# Tuning a minibinder against superoxide dismutase

The target is superoxide dismutase.

Target sequence: MAQVHEQKAAAGSQTKHTLPELPYDFGALEPYIDTQTMQIHHGKHHQAYVTNLNNALNKHPELLNKSLEDLLRGISSIPEDIRTAVRNHGGGHHNHSLFWTIMAPAGKGGGGEPTGALVDAIKRTFGDFAKFKEQLSAAATSQFGSGWAWLTVSNGKLEIAGRPNQDSSLMENKTPILGLDVWEHAYYLKYQNRRPDYATAWWNVVNWREVGRRYDAAK

Starting binder: DEVQELINSGFPPAEKQQLEYILDNKGSGEFFEWLVEDFAVTVRRHAADYTPEERARREAIIAALRAL

Predicted structure:
């Protein structure tokens, strides 16, 4: 049967996934992440991942019913003709959706230290909070080119890993709970070549309550 | 096409994925131009790490992207 020459393409104009609203104003993370970066990062980059993901999924409309997490965890089952697009743009959408939630304005939910069960997990895995911060910051600064530094949970255990581009830890059945975006677009307007300064500043806006909640759910 | 063939011929997987993201946004006006310039900045930051051939390949892809 010839494909109906316009129905799948017309259905391709429908979106299943949407750009989540930021939980705070674009300027709320100043002076650590500048307002212009937040406007572009959310309004252009994240929106582009959503648009490109939907365009790919519209070629296989039944996949529009799947959650983003299910798409990524099941990446090997995604049809080959869109698998790379779903990996890249679905990963981008998931990574950024998490990123906005694990940050908050400094002194108004952002910064400080973890509480609850996550504290003990960090101590067991990394020795103490300072050593954990050093290791995650090192993963962020050593990530060549575009990527992320992640804290993940797998079988109740914490792990730090750098990942290239928008590759999601979900593809390896690991649950990300904290991440730092080190794509150039995440920091270059304010920090230029000084990625370590960006990573240092970012600790002031980490939303430990949200990270802790994500840890408790994933452990 | 020509740009995709350049991407396929000689970039490490991480750079290839970034370049393909840039291509997927061709036609987005200033956003596309900004994506290309962000990659160009990355190349300049790592210039000392490239062989002459690696540098030339990155300059060629940047020029090709700018022409789109």
């Amino acid at each position: 049967m010839a494909q109906v020459h316009e129905q799948k393409a017309a259905a391709g104009s429908q979106t299943k996934h949407t750009l989540p609203e930021l939980p705070y104003d674009f300027g709320a993370l100043e002076p650590y992440i500048d307002t212009q970066t937040m406007q572009i990062h959310h309004g252009k980059h994240h929106q582009a991942y959503v648009t490109n993901l939907n365009n790919a999924l519209n070629k296989h409309p039944e996949l529009l019913n799947k959650s983003l997490e299910d798409l990524l965890r099941g990446i090997s089952s995604i049809p080959e003709d869109i698998r790379t697009a779903v990996r890249n743009h679905g990963g981008g959408h998931h990574n950024h959706s998490l990123f906005w939630t694990i940050m908050a304005p400094a002194g108004k939910g952002g910064g400080g230290e973890p509480t609850g069960a996550l504290v003990d997990a960090i101590k067991r895995t990394f020795g103490d909070f300072a050593k954990f911060k050093e290791q995650l910051s090192a993963a962020a600064t050593s990530q060549f080119g575009s990527g992320w530094a992640w804290l993940t949970v797998s079988n109740g255990k914490l792990e730090i890993a750098g990942r290239p581009n928008q590759d999601s830890s979900l593809m390896e059945n690991k649950t990300p709970i904290l991440g730092l975006d080190v794509w150039e677009h995440a920091y270059y307007l304010k920090y230029q070549n000084r990625r370590p300064d960006y990573a240092t500043a970012w600790w002031n806006v980490v939303n430990w309550r949200e990270v802790g909640r994500r840890y408790d759910a994933a452990k | 096409d020509e740009v995709q063939e350049l991407i396929n011929s000689g970039f490490p997987p991480a750079e290839k994925q970034q370049l393909e993201y840039i291509l997927d946004n061709k036609g987005s006006g200033e956003f596309f131009e900004w994506l290309v310039e962000d990659f160009a900045v990355t190349v300049r930051r790592h210039a000392a790490d490239y062989t002459p051939e690696e540098r030339a390949r990155r300059e060629a892809i940047i020029a090709a992207l700018r022409a789109l």

Every structure and outcome here is computed, and none comes from a measurement.

## 1. Asp38 to His

Problem: What happens when binder Asp38, in helix 3, becomes His?

Solution: The mutation is predicted to be strongly deleterious. Asp38 rests against target Glu184 and hydrogen bonds to the backbone of target His185. With His, the binder cannot be placed reliably, perhaps because the ring is a poor substitute for a compact hydrogen bond acceptor.

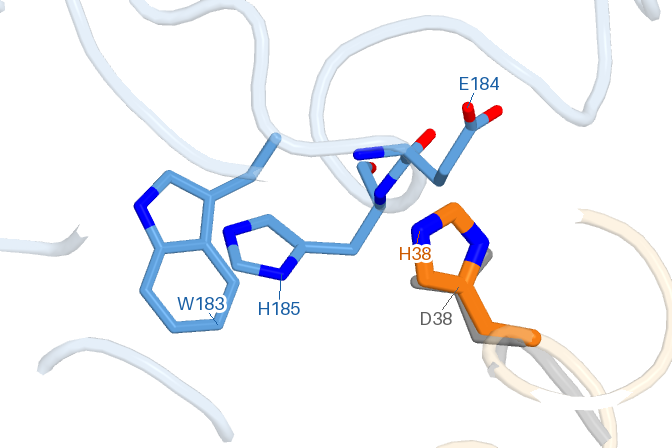
Asp38 to His, overlaid on the earlier pose, with the old side chain gray, the new one orange, and target Trp183, Glu184 and His185 blue. Only one of the repeated predictions is pictured each time, with dashes for its possible hydrogen bonds; the text goes by what most predictions agree on, which may be fewer bonds.

## 2. Phe31 to Gln

Problem: How does the binder fare with Phe31 to Gln, in helix 3?

Solution: This candidate comes out ahead in the prediction and becomes the incumbent, the design that later mutations build on. Phe lies against target Lys44, His45 and Ala48, whereas Gln keeps Ala48 and hydrogen bonds to target Asn52. Binder Gln17 and Thr42 also gain contacts with target Pro164 and Phe144, respectively, so the benefit may extend beyond the new polar pairing.

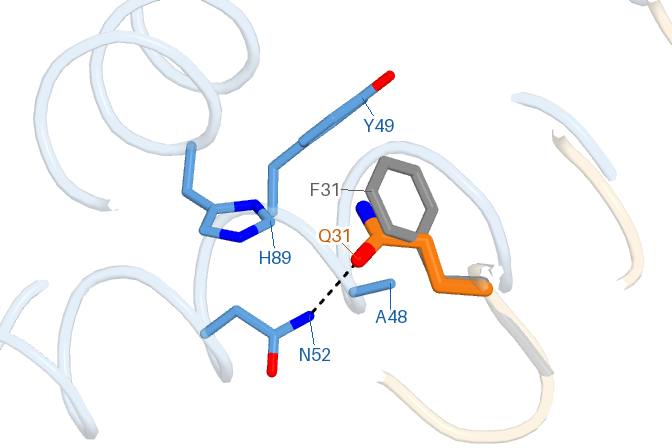
Phe31 to Gln, with the old binder overlaid on the new pose, beside target Ala48, Tyr49, Asn52 and His89.

## 3. Asp38 to Leu

Problem: What does changing binder Asp38 to Leu do?

Solution: Predicted affinity is far lower. In the incumbent, Asp38 hydrogen bonds to both the backbone and side chain of target His185. Leu leaves the binder without a trustworthy pose. It branches like Asp but is nonpolar, suggesting that the carboxylate matters here.

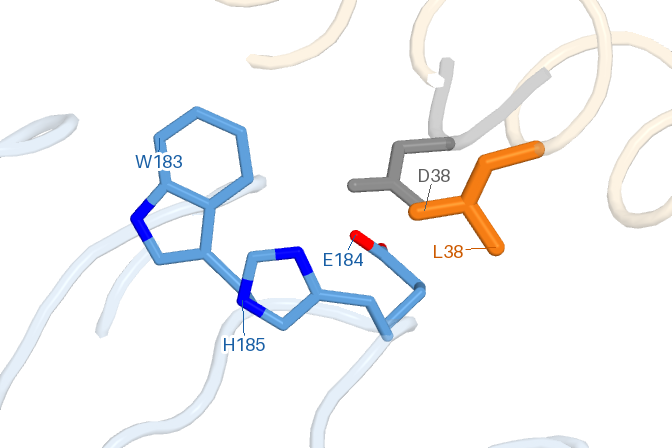
Asp38 to Leu beside target Trp183, Glu184 and His185.

## 4. Asp24 to Ser

Problem: Where does Asp24 to Ser, in binder helix 2, rank?

Solution: It is predicted to be beneficial and joins Gln31 in the incumbent. Asp touches target Thr84, while Ser hydrogen bonds to target Asn88. A small hydroxyl may suit this spot better than a charge with no salt bridge partner.

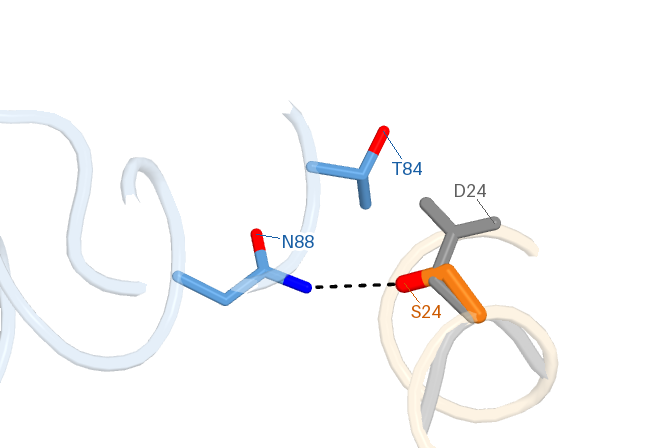
Asp24 to Ser with target Thr84 and Asn88.

## 5. Arg45 to Met

Problem: What follows from changing Arg45 to Met in binder helix 3?

Solution: The candidate falls far behind in the prediction. Despite lying near target Arg195, Arg45 forms a salt bridge with target Glu184, hydrogen bonds to Tyr187 and touches Asn193. Met only leans on target Tyr188 and Asn193. Binder Asp38 also ends up near Glu184, so repulsion may compound the lost attraction.

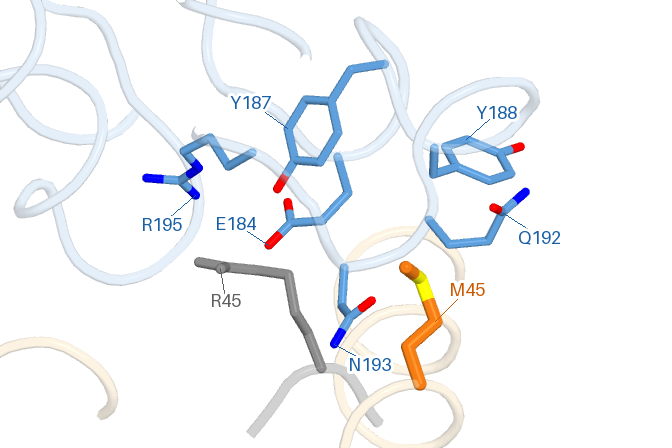
Arg45 to Met among target Glu184, Tyr187, Tyr188, Asn193 and Arg195.

## 6. Thr42 to Met

Problem: How does Thr42 to Met, in binder helix 3, compare?

Solution: It is predicted to be very harmful. Both residues contact target Phe144 and Gly145, but Met merely touches target Glu184 where Thr hydrogen bonds to it. Binder Asp38 again sits near that acid. The missing hydroxyl is a likely cause.

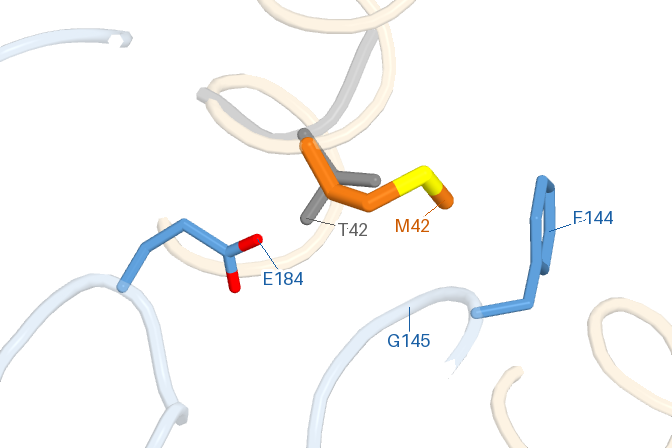
Thr42 to Met with target Phe144, Gly145 and Glu184.

## 7. Thr42 to Asp

Problem: And what about binder Thr42 to Asp?

Solution: Predicted affinity drops sharply. Asp gives up Thr's packing and hydrogen bond and puts a negative charge beside target Glu184, which probably repels it. Binder Gln18 and His46 also lose their packing against target Ser146 and Phe144, respectively.

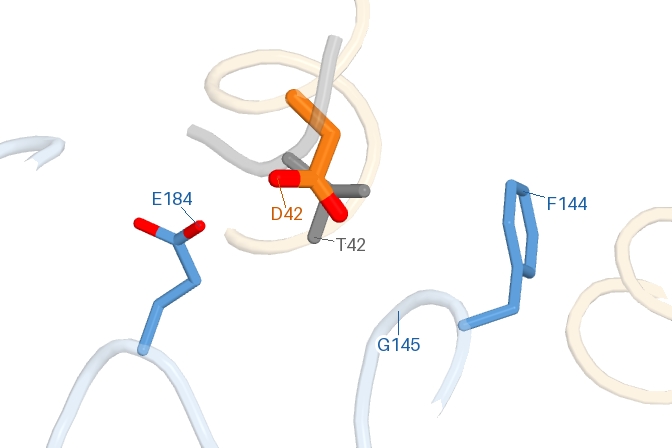
Asp replacing Thr42 near target Phe144, Gly145 and Glu184.

## 8. Tyr21 to His

Problem: What is the effect of Tyr21 to His in binder helix 2?

Solution: The prediction puts it far behind the incumbent. Tyr spans target Asn88, Asn165 and Trp183, while His sits against Tyr49 and Trp183. Contacts shift along the helix: binder Ala14 and Gln17 trade target Phe144 and Pro164 for Asn165 and Arg87, and binder Ser24 loses its bond to Asn88. The smaller ring may seat the helix less favorably.

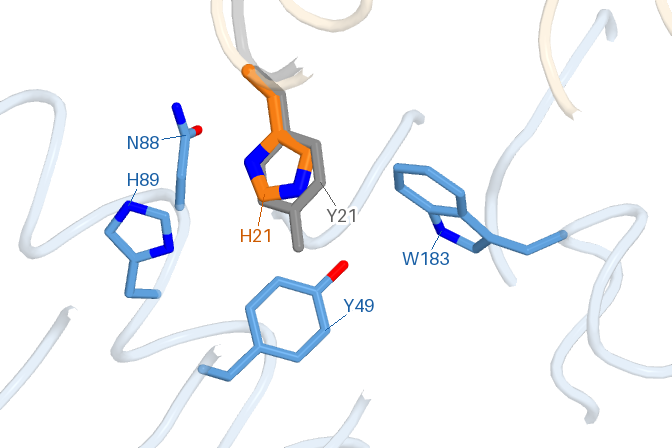
Tyr21 to His, with the old binder overlaid on the new pose, beside target Tyr49, Asn88, His89 and Trp183.

## 9. Arg45 to Val

Problem: How does the binder respond to Arg45 to Val?

Solution: Predicted affinity is lower. Like Met, Val contacts target Tyr188 and Asn193 but loses the polar links to Glu184 and Tyr187, which likely accounts for both setbacks. The contacts do not settle why Val costs less.

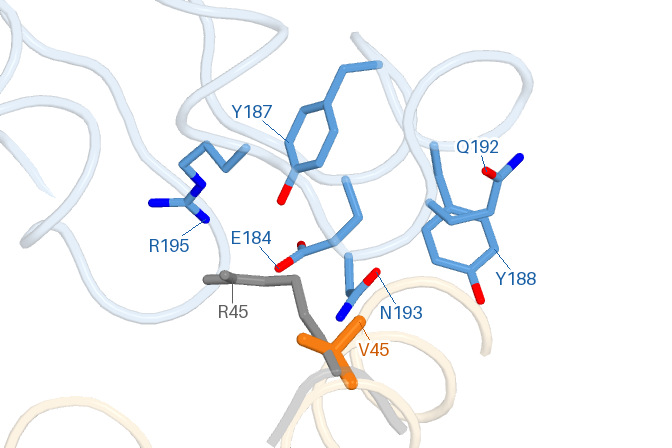
Arg45 to Val among target Glu184, Tyr187, Tyr188, Asn193 and Arg195.

## 10. Leu35 to Glu

Problem: What comes of Leu35 to Glu in binder helix 3?

Solution: The mutation is predicted to be helpful and is carried forward with Ser24 and Gln31. Both side chains lie against target Trp183, so the local contact does not explain the gain. Adjustments nearby may contribute. Binder Asn25 loses a hydrogen bond to target His89 but settles against Asn88, the backbone of binder Ser28 bonds to target Asn52, and binder Gln31 reaches target Tyr49.

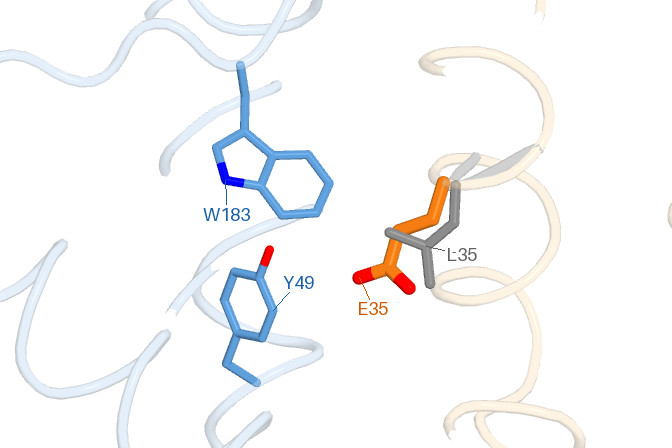
Leu35 to Glu with target Tyr49 and Trp183.

## 11. Tyr21 to Ser

Problem: Where does binder Tyr21 to Ser land?

Solution: It comes out behind in the prediction. Ser keeps target Asn165 but loses Asn88 and Trp183. New hydrogen bonds from binder Gln18 to target Asn165 and binder Ser28 to target His89 apparently cannot compensate. Tyr's reach seems important, though size alone cannot explain why His fares worse than Ser.

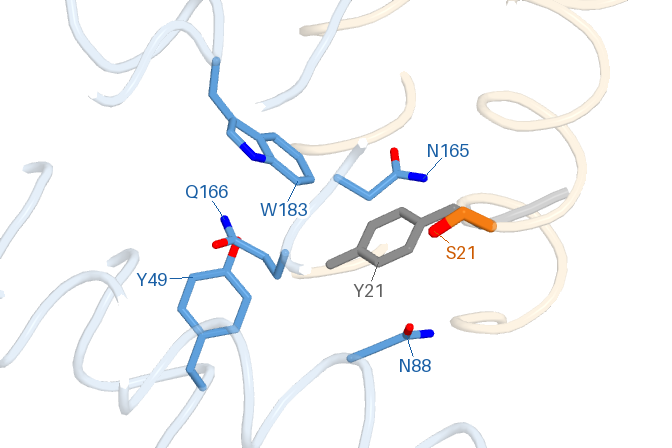
Tyr21 to Ser among target Tyr49, Asn88, Asn165, Gln166 and Trp183.

## 12. Ala14 to Tyr

Problem: What does Ala14 to Tyr do in binder helix 2?

Solution: It is predicted to be neutral, and the incumbent keeps Ala. Either residue touches target Phe144, and the larger ring finds no additional partner.

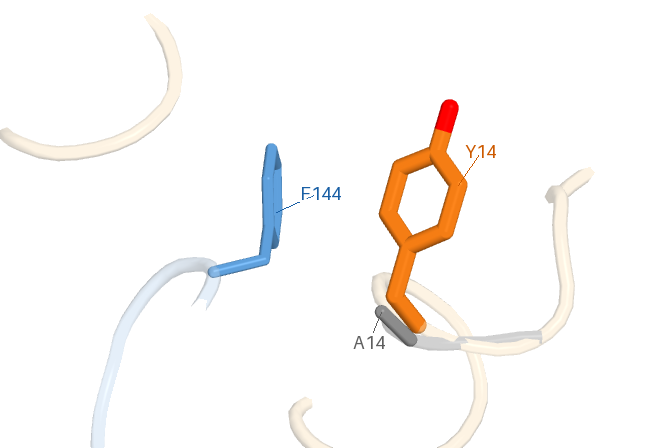
Ala14 to Tyr beside target Phe144.

## 13. Gln18 to Arg

Problem: How does Gln18 to Arg, in binder helix 2, turn out?

Solution: This mutation is predicted to be deleterious. Arg retains Gln's contact with target Ser146, adds a hydrogen bond to it and forms a salt bridge with target Glu184. These attractive contacts leave the result unexplained, although confining a long, charged side chain may carry a cost.

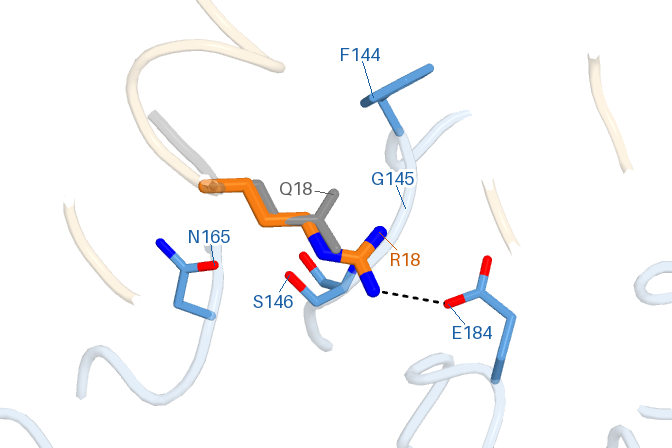
Gln18 to Arg near target Phe144, Ser146, Asn165 and Glu184.

## 14. Val41 to Leu

Problem: What changes with Val41 to Leu in binder helix 3?

Solution: Predicted affinity is about the same, so Val stays. Both residues nestle against target Glu184 and Tyr188, suggesting that this site has room for an extra carbon but no need of it.

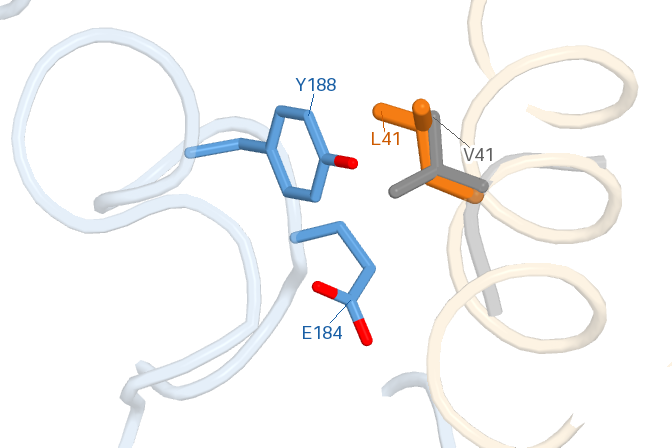
Val41 to Leu with target Glu184 and Tyr188.

## 15. Glu35 to Arg

Problem: What happens on switching binder Glu35 to Arg?

Solution: The candidate trails the incumbent badly in the prediction. Arg keeps the contact with target Trp183 and adds a hydrogen bond to target His45. However, binder Asp38 loses its packing against target His185 and its bond to that residue's backbone. Disturbing this neighbor probably outweighs the new bond.

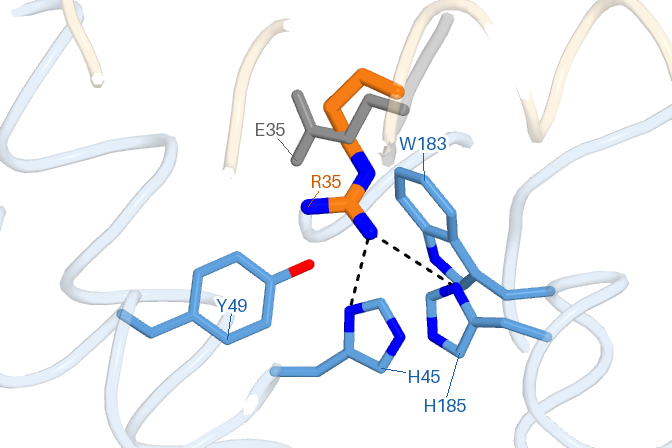
Glu35 to Arg among target His45, Tyr49, Trp183 and His185.

## 16. Ser28 to Thr

Problem: How does Ser28 to Thr, in the loop between binder helices 2 and 3, perform?

Solution: It is predicted to be harmless but no better, and Ser remains. A backbone hydrogen bond to target Asn52 gives way to packing against the same residue, apparently an even trade.

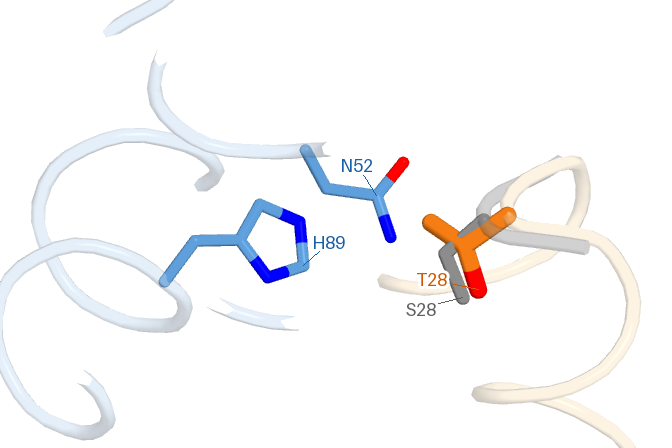
Ser28 to Thr with target Asn52 and His89.

## What the target wants

The best design combines Asp24 to Ser, Phe31 to Gln and Leu35 to Glu, and comes out far ahead of the start in the prediction.

Final binder: DEVQELINSGFPPAEKQQLEYILSNKGSGEQFEWEVEDFAVTVRRHAADYTPEERARREAIIAALRAL

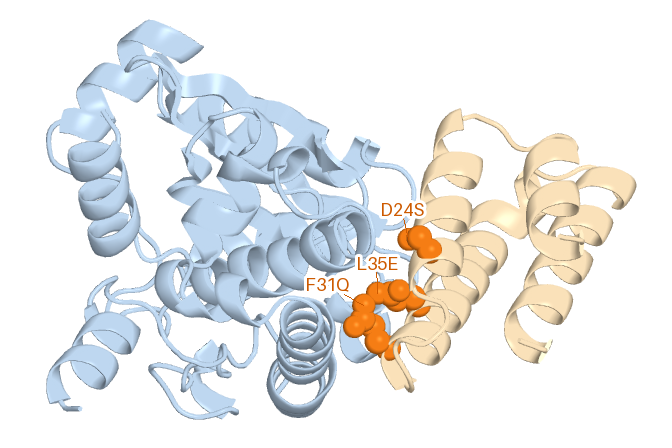
The final complex, with the target pale blue, the binder pale orange, and the mutated side chains Ser24, Gln31 and Glu35 as orange spheres.

The predictions favor a polar core on binder helix 3: Asp38 to hydrogen bond with target His185, and Thr42 and Arg45 to meet target Glu184 with a hydroxyl and a positive charge. On helix 2, they favor the long aromatic side chain of Tyr21 across target Asn88, Asn165 and Trp183.

Around that core, they prefer neutral hydrogen bonding residues, with binder Ser24 facing target Asn88 and binder Gln31 facing target Asn52, and they put Glu ahead of Leu or Arg at binder position 35. Positions 14, 28 and 41 each tolerate the one alternative tried.

The predictions argue against replacing the core's polar groups with hydrophobic ones, shrinking Tyr21, or placing His at binder position 38, an acid at 42, or Arg at 18 or 35, even when the replacement makes new contacts.